The target is a bacterial peptidyl-prolyl cis-trans isomerase with the sequence: MNLEPPKGNLDTSKTYKAKIDTEKGEIVIHLYSDQTPITCENFINLAKAGYYDGTTFHRVIPGFMVQGGDPTGTGAGGPGYQFGDEFVSSLKHDSEGILSMANAGPETNGSQFFITHGPTPHLDGAHTVFGKVVSGMDVVLSIRERDPMSDPNPGDTINSISIEEK

The starting design is an 85-residue minibinder with the sequence: DKLIEKLKKLFKEFSEKEEDKKYKKELKRVFSIILTFVPYPNYSNEDSFESLIEFIEKKFKGLPKEVSEAIKKFLKELFEEIKKR

Computed backbone of the complex, before any changes:
């Protein structure tokens, strides 16, 4: 799989939704492609390449968030590159269903993402918010709790992520 | 680093004192949240630490006051240590 960092080539005149097909059901997310185009391009490129197919929600903490997008399922995996943060002051972790990038510190975005179970304002300014769930929040909340440090079983599966463009 | 080891030790001490499975499960969740925050400070400010404390208190109400106070003390020490960087 020839994975390259986002180059700023996303057509921001379009609107984008991600349809995440999980073993618990479908989650539909509106992507903030006009406000965080680099982060959205990365997510869209990886989804279209099949990078997320068969990955799991490897870290899930009830009352906090579900985290996925790591093909190794360990929390240490990524696409072989890192790219910069896109903090937008109006895009906050202020509700359930916020799609945001996991990272290992400033400017270390790769492939891992999380979806909030509710407000997590302590993450504002540290994680790029790039979408919001528009349907399937009940699916998000049904995803199996998993502590990757102690649970040997894989988390719930992402079968695929398809991108709806209009 | 030494802050992460201090956090792991604190969590182990509180976890080993308690046999209630619900309490241990809530401790594990809190530990995981703090551990994510510790190495990657939220770009500089006391408001981020206060926001984290408030989040933990709202979401994990089953924690004894002794545990909550120790977590607050640790986060204050963490904030002071990060300010030295």
């Amino acid at each position: 799989m020839n994975l390259e960092p986002p180059k700023g080539n996303l057509d921001t005149s379009k609107t984008y939704k991600a349809k995440i097909d999980t073993e618990k059901g479908e989650i539909v997310i509106h992507l903030y492609s006009d406000q965080t185009p680099i982060t959205c391009e990365n997510f869209i490129n990886l989804a279209k390449a099949g990078y997320y197919d068969g990955t799991t929600f490897h870290r899930v903490i009830p009352g906090f968030m579900v985290q996925g997008g790591d093909p190794t399922g360990t929390g240490a995996g990524g696409p072989g590159y890192q790219f910069g943060d896109e903090f937008v002051s109006s895009l906050k972790h202020d509700s359930e269903g916020i799609l945001s990038m996991a990272n290992a510190g400033p400017e270390t975005n790769g492939s891992q993402f999380f979806i909030t179970h509710g407000p997590t304002p302590h993450l504002d300014g540290a994680h790029t918010v790039f979408g919001k769930v528009v349907s399937g929040m009940d699916v998000v909340l049904s995803i199996r709790e998993r502590d990757p440090m102690s649970d040997p079983n894989p988390g719930d599966t992402i079968n695929s992520i398809s991108i709806e463009e209009k | 680093d030494k802050l992460i080891e201090k956090l792991k030790k604190l969590f182990k001490e509180f976890s080993e004192k308690e046999e209630d499975k619900k309490y241990k499960k809530e401790l594990k969740r809190v530990f995981s949240i703090i551990l994510t925050f510790v190495p990657y400070p939220n770009y500089s400010n006391e408001d981020s630490f206060e926001s984290l404390i408030e989040f933990i208190e709202k979401k994990f109400k089953g924690l004894p006051k002794e545990v909550s106070e120790a977590i607050k003390k640790f986060l204050k020490e963490l904030f002071e240590e990060i300010k030295k960087r």

The site consists largely of loops around target strand residues R59, I61 and F64. The binder's second helix crosses these residues and reaches the acidic E145 and D147. The following binder loop lies against target A104, G105 and A126, and the third helix meets target F64, T120 and H122.

All structures and effects on binding described here are computed, not measured. Each variant is compared with the parent sequence, meaning the best design up to that point, and all substitutions are in the binder.

## Variant 1: R29E/L52Y/F55M

Binder R29 lies against target I61 and P62 and forms a salt bridge with E145. Binder L52 and F55 both touch target H122, with F55 also covering F64 and T120. Predicted affinity is much lower for the variant, which cannot be placed reliably on the target. Glutamate at position 29 may repel target E145, although the other substitutions could contribute.

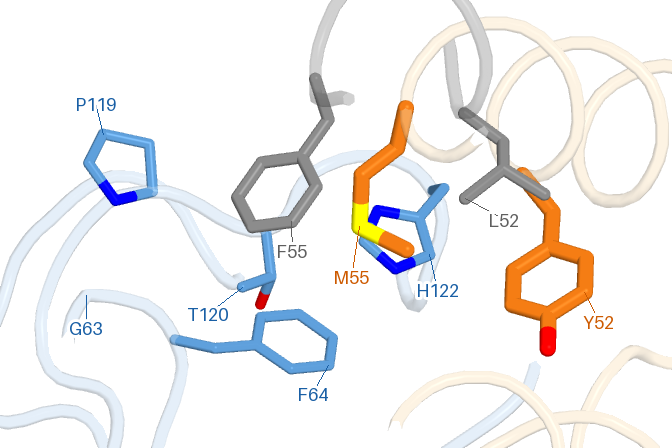
F55M and L52Y near target F64, T120 and H122, with old side chains in gray, new ones in orange and target residues in blue. Throughout, dashed lines are the polar contacts of just the one model drawn; the text counts only contacts that most of the models share.

## Variant 2: Y40Q/N42P

In the binder loop, Y40 rests against target A104 and G105, and N42 against A126. Replacing both is predicted to be neutral, and the parent sequence is retained. Neither new residue keeps a stable contact, and binder S51 loses its hydrogen bond to the target H122 backbone. These interactions appear to contribute little in this background.

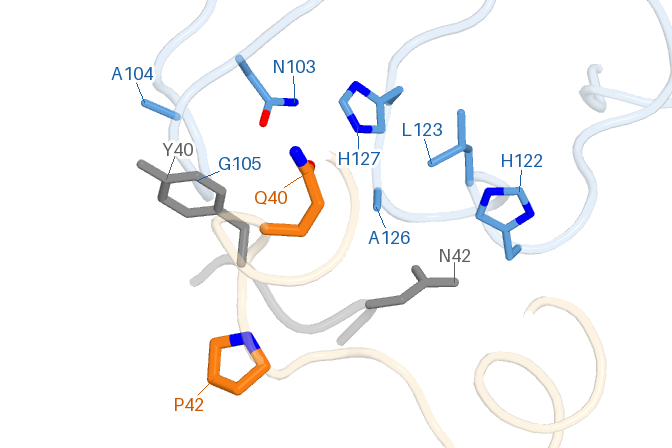
Y40Q and N42P beside target A104, G105 and A126.

## Variant 3: I33T/Y43D/F55R

Binder I33 contacts target I61 and F64, Y43 touches target A126, and F55 spans target F64, T120 and H122. The combination is predicted to be strongly deleterious, leaving no dependable binding geometry. Polar and charged groups are probably poor substitutes on these largely nonpolar contact surfaces, where they would have to shed water.

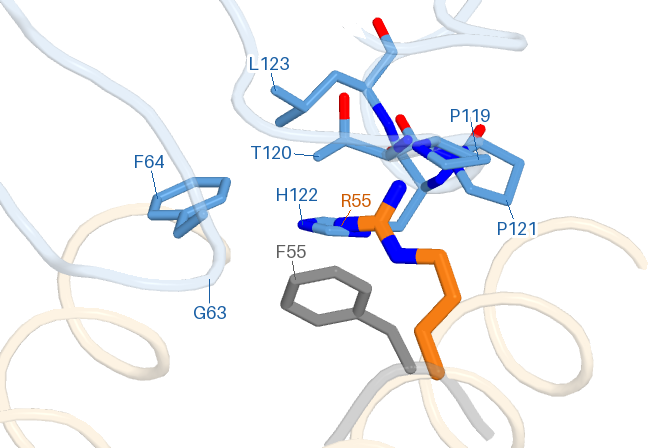
F55R, overlaid on the parent pose, near target F64, T120 and H122.

## Variant 4: R29F/N42V

This pair replaces binder R29, the salt-bridge partner of target E145, and binder N42, which touches target A126. Predicted affinity is far lower, and the binder's position becomes uncertain. Phenylalanine could in principle cover target I61 and P62 but cannot pair with a carboxylate, a plausible cost that cannot be separated from that of N42V.

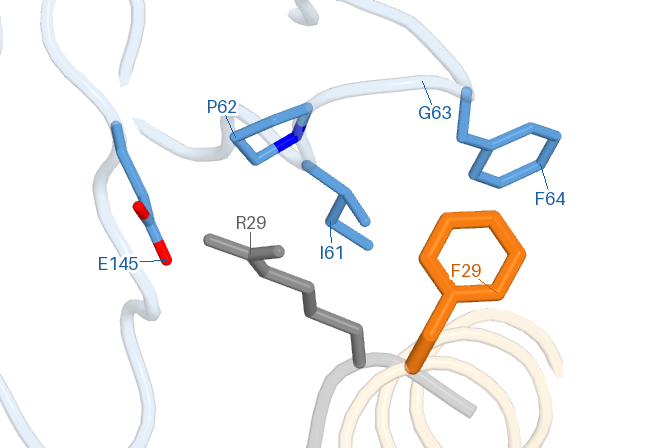
R29F with target I61, P62 and E145.

## Variant 5: R29W/Y43H

Binder R29, which reaches target I61, P62 and E145, now changes together with Y43, a neighbor of target A126. The pair is predicted to be harmful, and no trustworthy pose emerges. The missing positive charge may again matter, as may the smaller ring at position 43.

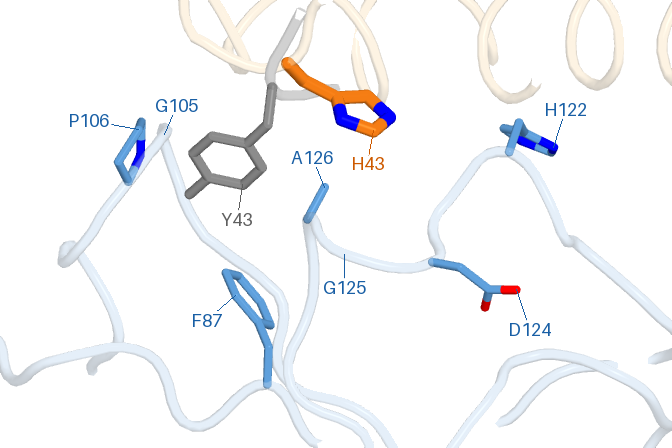
Y43H among target F87, G105, P106 and A126.

## Variant 6: Y40F/F55Y/K59E

Binder Y40 covers target A104 and G105, F55 sits against target F64, T120 and H122, and K59 only grazes target G63. Predicted affinity is much lower, with no well-defined complex. Although both aromatic exchanges are conservative, the added hydroxyl at position 55 may be hard to bury. The hydroxyl removed at 40 or the charge reversal at 59 could also be responsible.

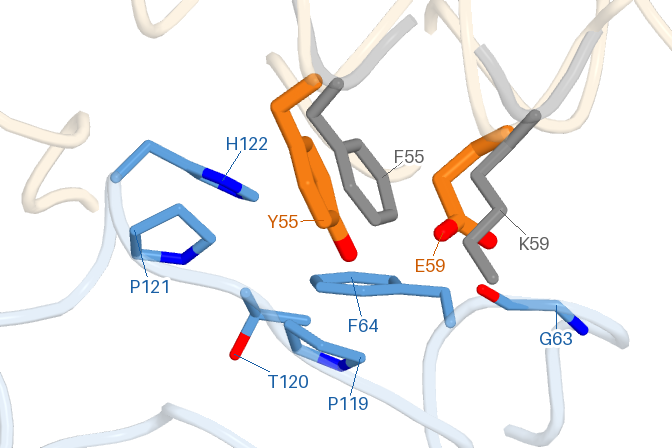
F55Y and K59E, superimposed on the parent pose, with target G63, F64, T120 and H122.

## Variant 7: L35S/F60D

Binder L35 has no persistent target contact, and F60 merely brushes target P62. These substitutions are predicted to be harmless but bring no gain and are not kept. Neither new residue engages the target. Elsewhere, binder S32 gains contact with target I61, and T36 with target F64 and L123, while binder R29, Y40 and S51 lose some interactions. The gains and losses may roughly cancel.

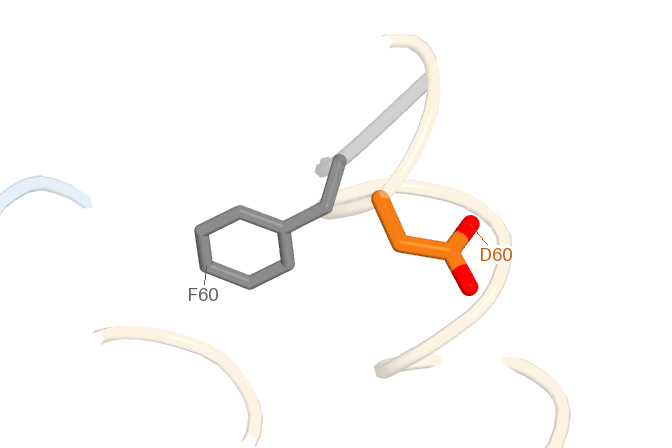
F60D, with the parent binder overlaid on the new pose and no target residue near enough to draw.

## Variant 8: K25R/K28T/T36E

Binder K25 and K28 form salt bridges with target E145 and D147, respectively. K28 also hydrogen-bonds to target S150, as binder T36 does to target R59. The variant is predicted to be deleterious, and its contacts cannot be assigned reliably. Threonine at position 28 cannot preserve the salt bridge, and any attraction between the new glutamate and target R59 seems insufficient to compensate.

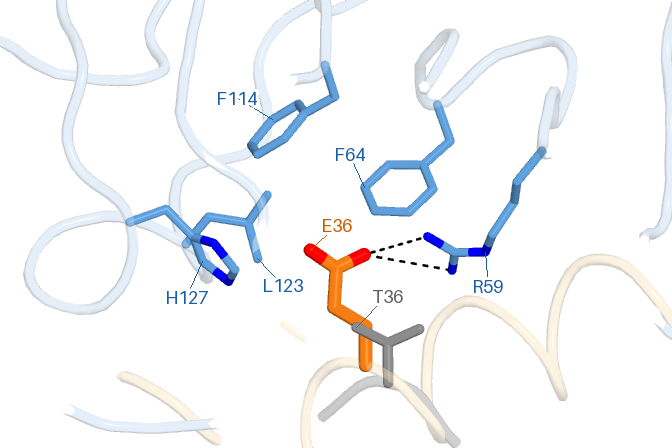
T36E near target R59, F64, F114 and L123.

## Variant 9: K25R/S32D/Y40I

In the parent sequence, K25 pairs with target E145, S32 hydrogen-bonds to target R59, and Y40 lies over target A104 and G105. The substitutions are predicted to be very harmful, and the model finds no convincing arrangement. Aspartate might seem a natural partner for target R59, but position 32 may lack room for it. The variant does not isolate that effect.

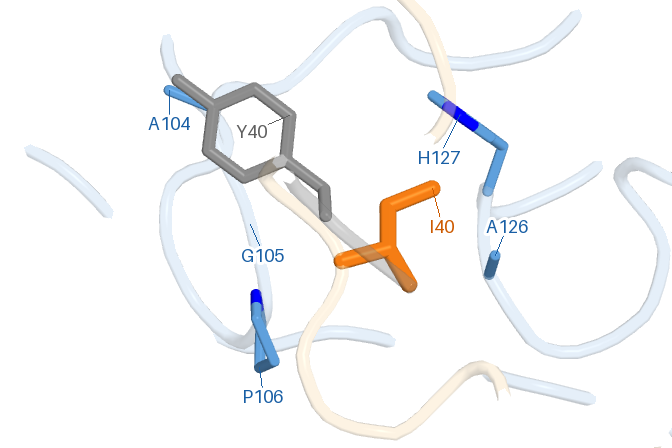
Y40I beside target A104, G105 and P106.

## Variant 10: K28L/R29K/L52Y

Binder K28 engages target D147 and S150, R29 meets target I61, P62 and E145, and L52 touches target H122. Predicted affinity is far lower and the pose is unresolved, so the starting design remains the parent sequence. Keeping a positive charge at position 29 is not enough here. The lost charge at 28, the shorter reach of lysine at 29 and added bulk at 52 are all possible causes.

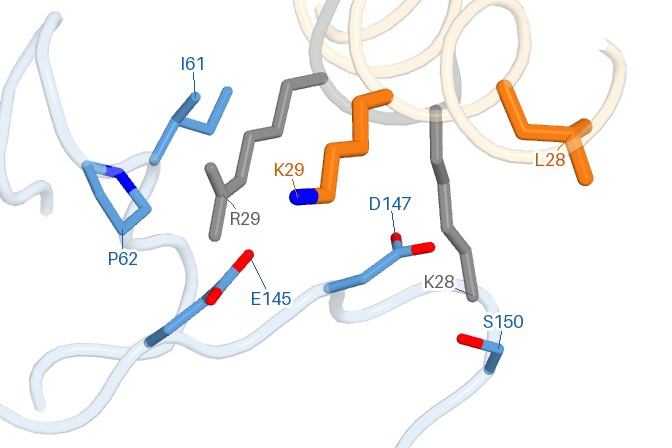
R29K and K28L, placed on the parent pose, with target I61, E145, D147 and S150.

## Variant 11: P39E/S51L

Binder P39 makes no lasting target contact, whereas S51 touches target H122 and hydrogen-bonds to its backbone. The pair is predicted to be beneficial and becomes the parent sequence. Binder L51 gives up the hydrogen bond but lies against both P121 and H122 of the target, while binder E39 has no stable partner. Broader nonpolar contact with these rings is a likely explanation, although removing proline from the second helix may also help.

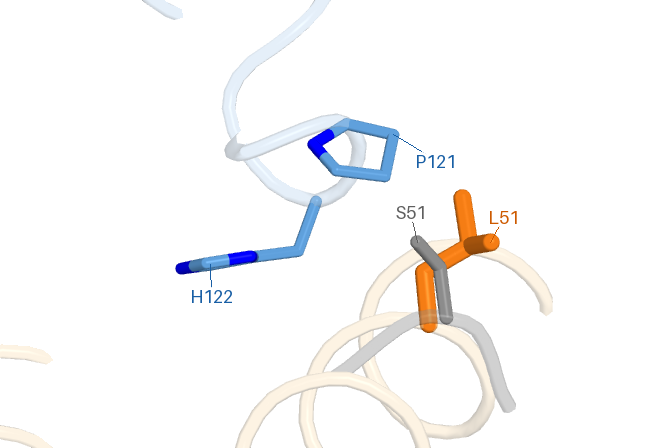
S51L against target P121 and H122.

## Variant 12: F49A/K59N/F60Y

Binder F49 has no regular target contact, K59 skims target G63 and P119, and F60 lightly touches target I61 and P62. Predicted affinity is higher, and all three substitutions are carried forward. Binder Y60 hydrogen-bonds to the target backbone at P62 and F64, while A49 makes no stable contact and N59 only grazes target G63. Binder L35 also gains contact with target M149, and N42 a hydrogen bond to target N103. The tyrosine hydroxyl plausibly anchors a loosely held ring, though it is not tested alone.

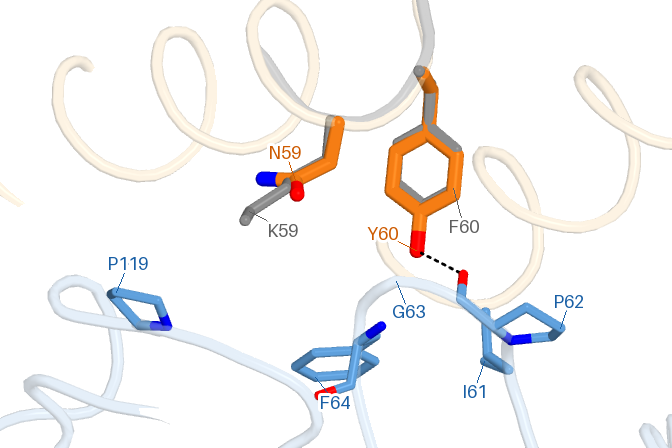
F60Y and K59N near target P62, G63 and F64.

## Variant 13: I33A/L35E/T36V

Binder I33 covers target I61 and F64, L35 touches target M149, and T36 hydrogen-bonds to target R59. Changing all three is predicted to be deleterious. The pose shifts: binder A33 reaches only target F64, E35 loses target M149, and V36 touches target R59 and F64 without the hydrogen bond. Binder R29 also loses target I61, and S32 its backbone hydrogen bond to target R59. A poorer fit across the strands probably outweighs the gains, which include a salt bridge from binder E39 to target R59.

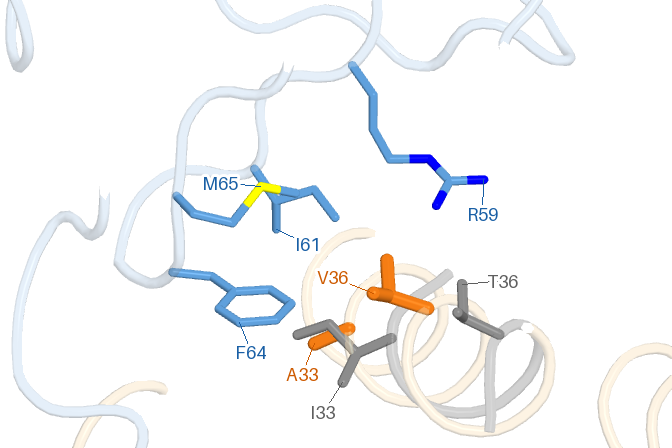
I33A and T36V over target R59, I61 and F64.

## Variant 14: F55V/Y60L

Binder F55 contacts target F64, T120 and H122, and Y60 bonds to the target backbone at P62 and F64. With aliphatic residues at both positions, predicted affinity is much lower and no reliable complex is obtained. Valine is probably too short to fill the space left by phenylalanine, and leucine has no hydroxyl to offer the backbone.

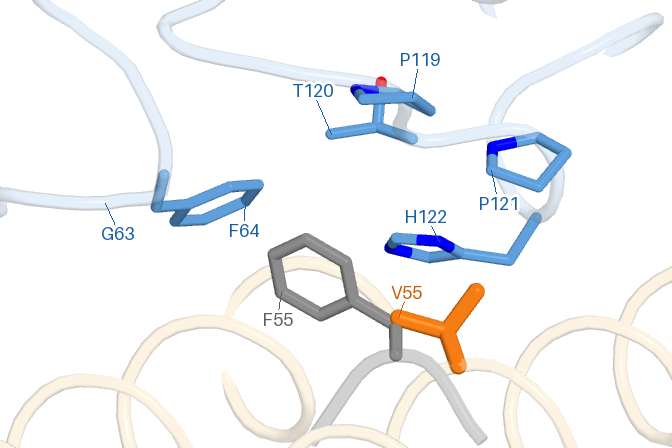
F55V near target F64, T120 and H122.

## Variant 15: S32G/N42P

Binder S32 hydrogen-bonds to target R59. Binder N42 now touches target G105 and A126 and hydrogen-bonds to N103 and the A126 backbone. This pair is predicted to be harmful. Binder G32 keeps only the backbone bond to target R59, P42 merely rests against target A126, and K28 loses its salt bridge to target D147. Because N42P is tolerated in variant 2, the cost may come from glycine, which lacks the hydroxyl and favors helices less, or from the greater involvement of N42 in this parent sequence.

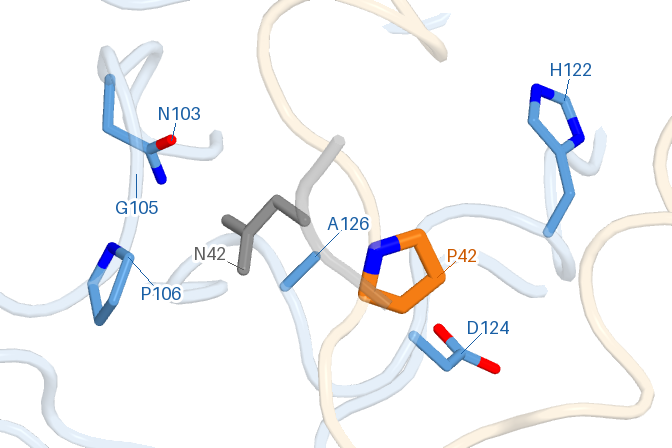
N42P beside target N103, G105 and A126.

## Variant 16: K25L/N42I/L52M

Binder K25 now only brushes target E145, N42 engages target N103, G105 and A126, and L52 touches target H122. Predicted affinity is lower, so the parent sequence stands. Binder L25 and M52 reproduce the earlier contacts, whereas I42 touches only target A126 and makes no hydrogen bonds. A branched, nonpolar residue may suit this loop poorly, although the other substitutions cannot be excluded.

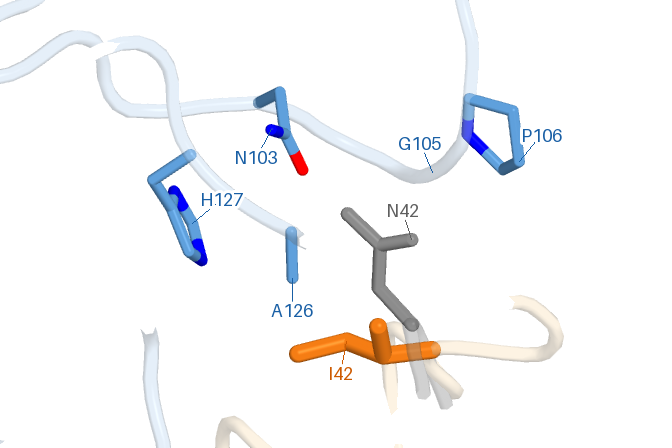
N42I with target N103, G105, P106 and A126.

## Variant 17: V30A/L35E/L78F

Binder L35 touches target M149, while V30 in the second helix and L78 in the fourth have no sustained target contact. The combination is predicted to be helpful and is adopted. None of the new residues holds a target contact, and binder F31 also loses target M149. In the loop, binder Y43 gains a hydrogen bond to target D85 and contact with F87, while N42 trades its hydrogen bonds for contact with target P106. Direct contacts at the substituted positions do not explain the gain, but repacking within the binder may reposition the loop.

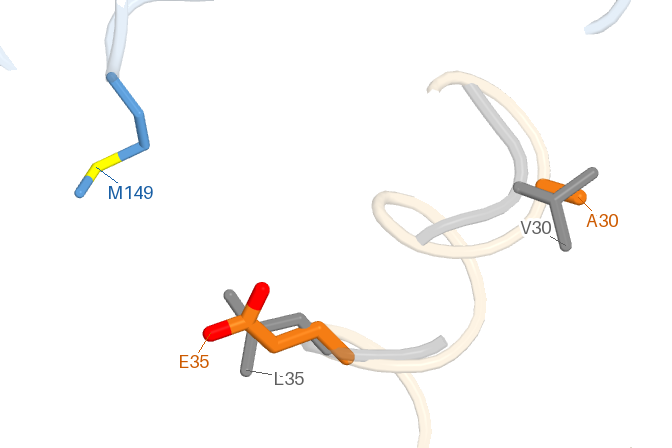
L35E and V30A with target M149.

## The final design and its interface

Variant 17 is the best design overall, with the sequence: DKLIEKLKKLFKEFSEKEEDKKYKKELKRAFSIIETFVEYPNYSNEDSAELLIEFIEKNYKGLPKEVSEAIKKFLKEFFEEIKKR

It carries V30A/L35E/P39E/F49A/S51L/K59N/F60Y/L78F. Its predicted affinity is much higher than that of the starting design, and its interface is modelled with confidence.

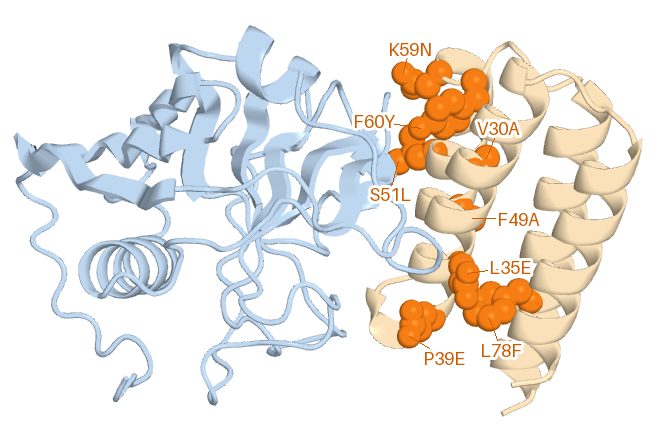
The final complex, with the target in pale blue, the binder in pale orange and side chains that differ from the start as orange spheres.

The predictions favor a nonpolar center, with binder I33 over target I61 and F64, phenylalanine at 55 against target F64, T120 and H122, and leucines at 51 and 52 beside target H122. Around it, they favor binder K28 and R29 opposite target D147 and E145, and small hydroxyl-bearing residues at 32 and 36 for target R59. At the edges, tyrosine at 60 reaches the target P62 backbone, and tyrosine at 43 meets target D85 and F87. Asparagine is retained at 42, although its hydrogen bonds appear dispensable, as does contact with target M149.

Because substitutions always come in groups, each positional preference is an inference. The most consistent warning is that every variant replacing binder R29 or F55 has lower predicted affinity, even when the exchange is conservative. The predictions also argue against removing the positive charge at 28, shrinking the side chain at 33, or giving up the hydroxyl groups that face target R59, even for acidic residues.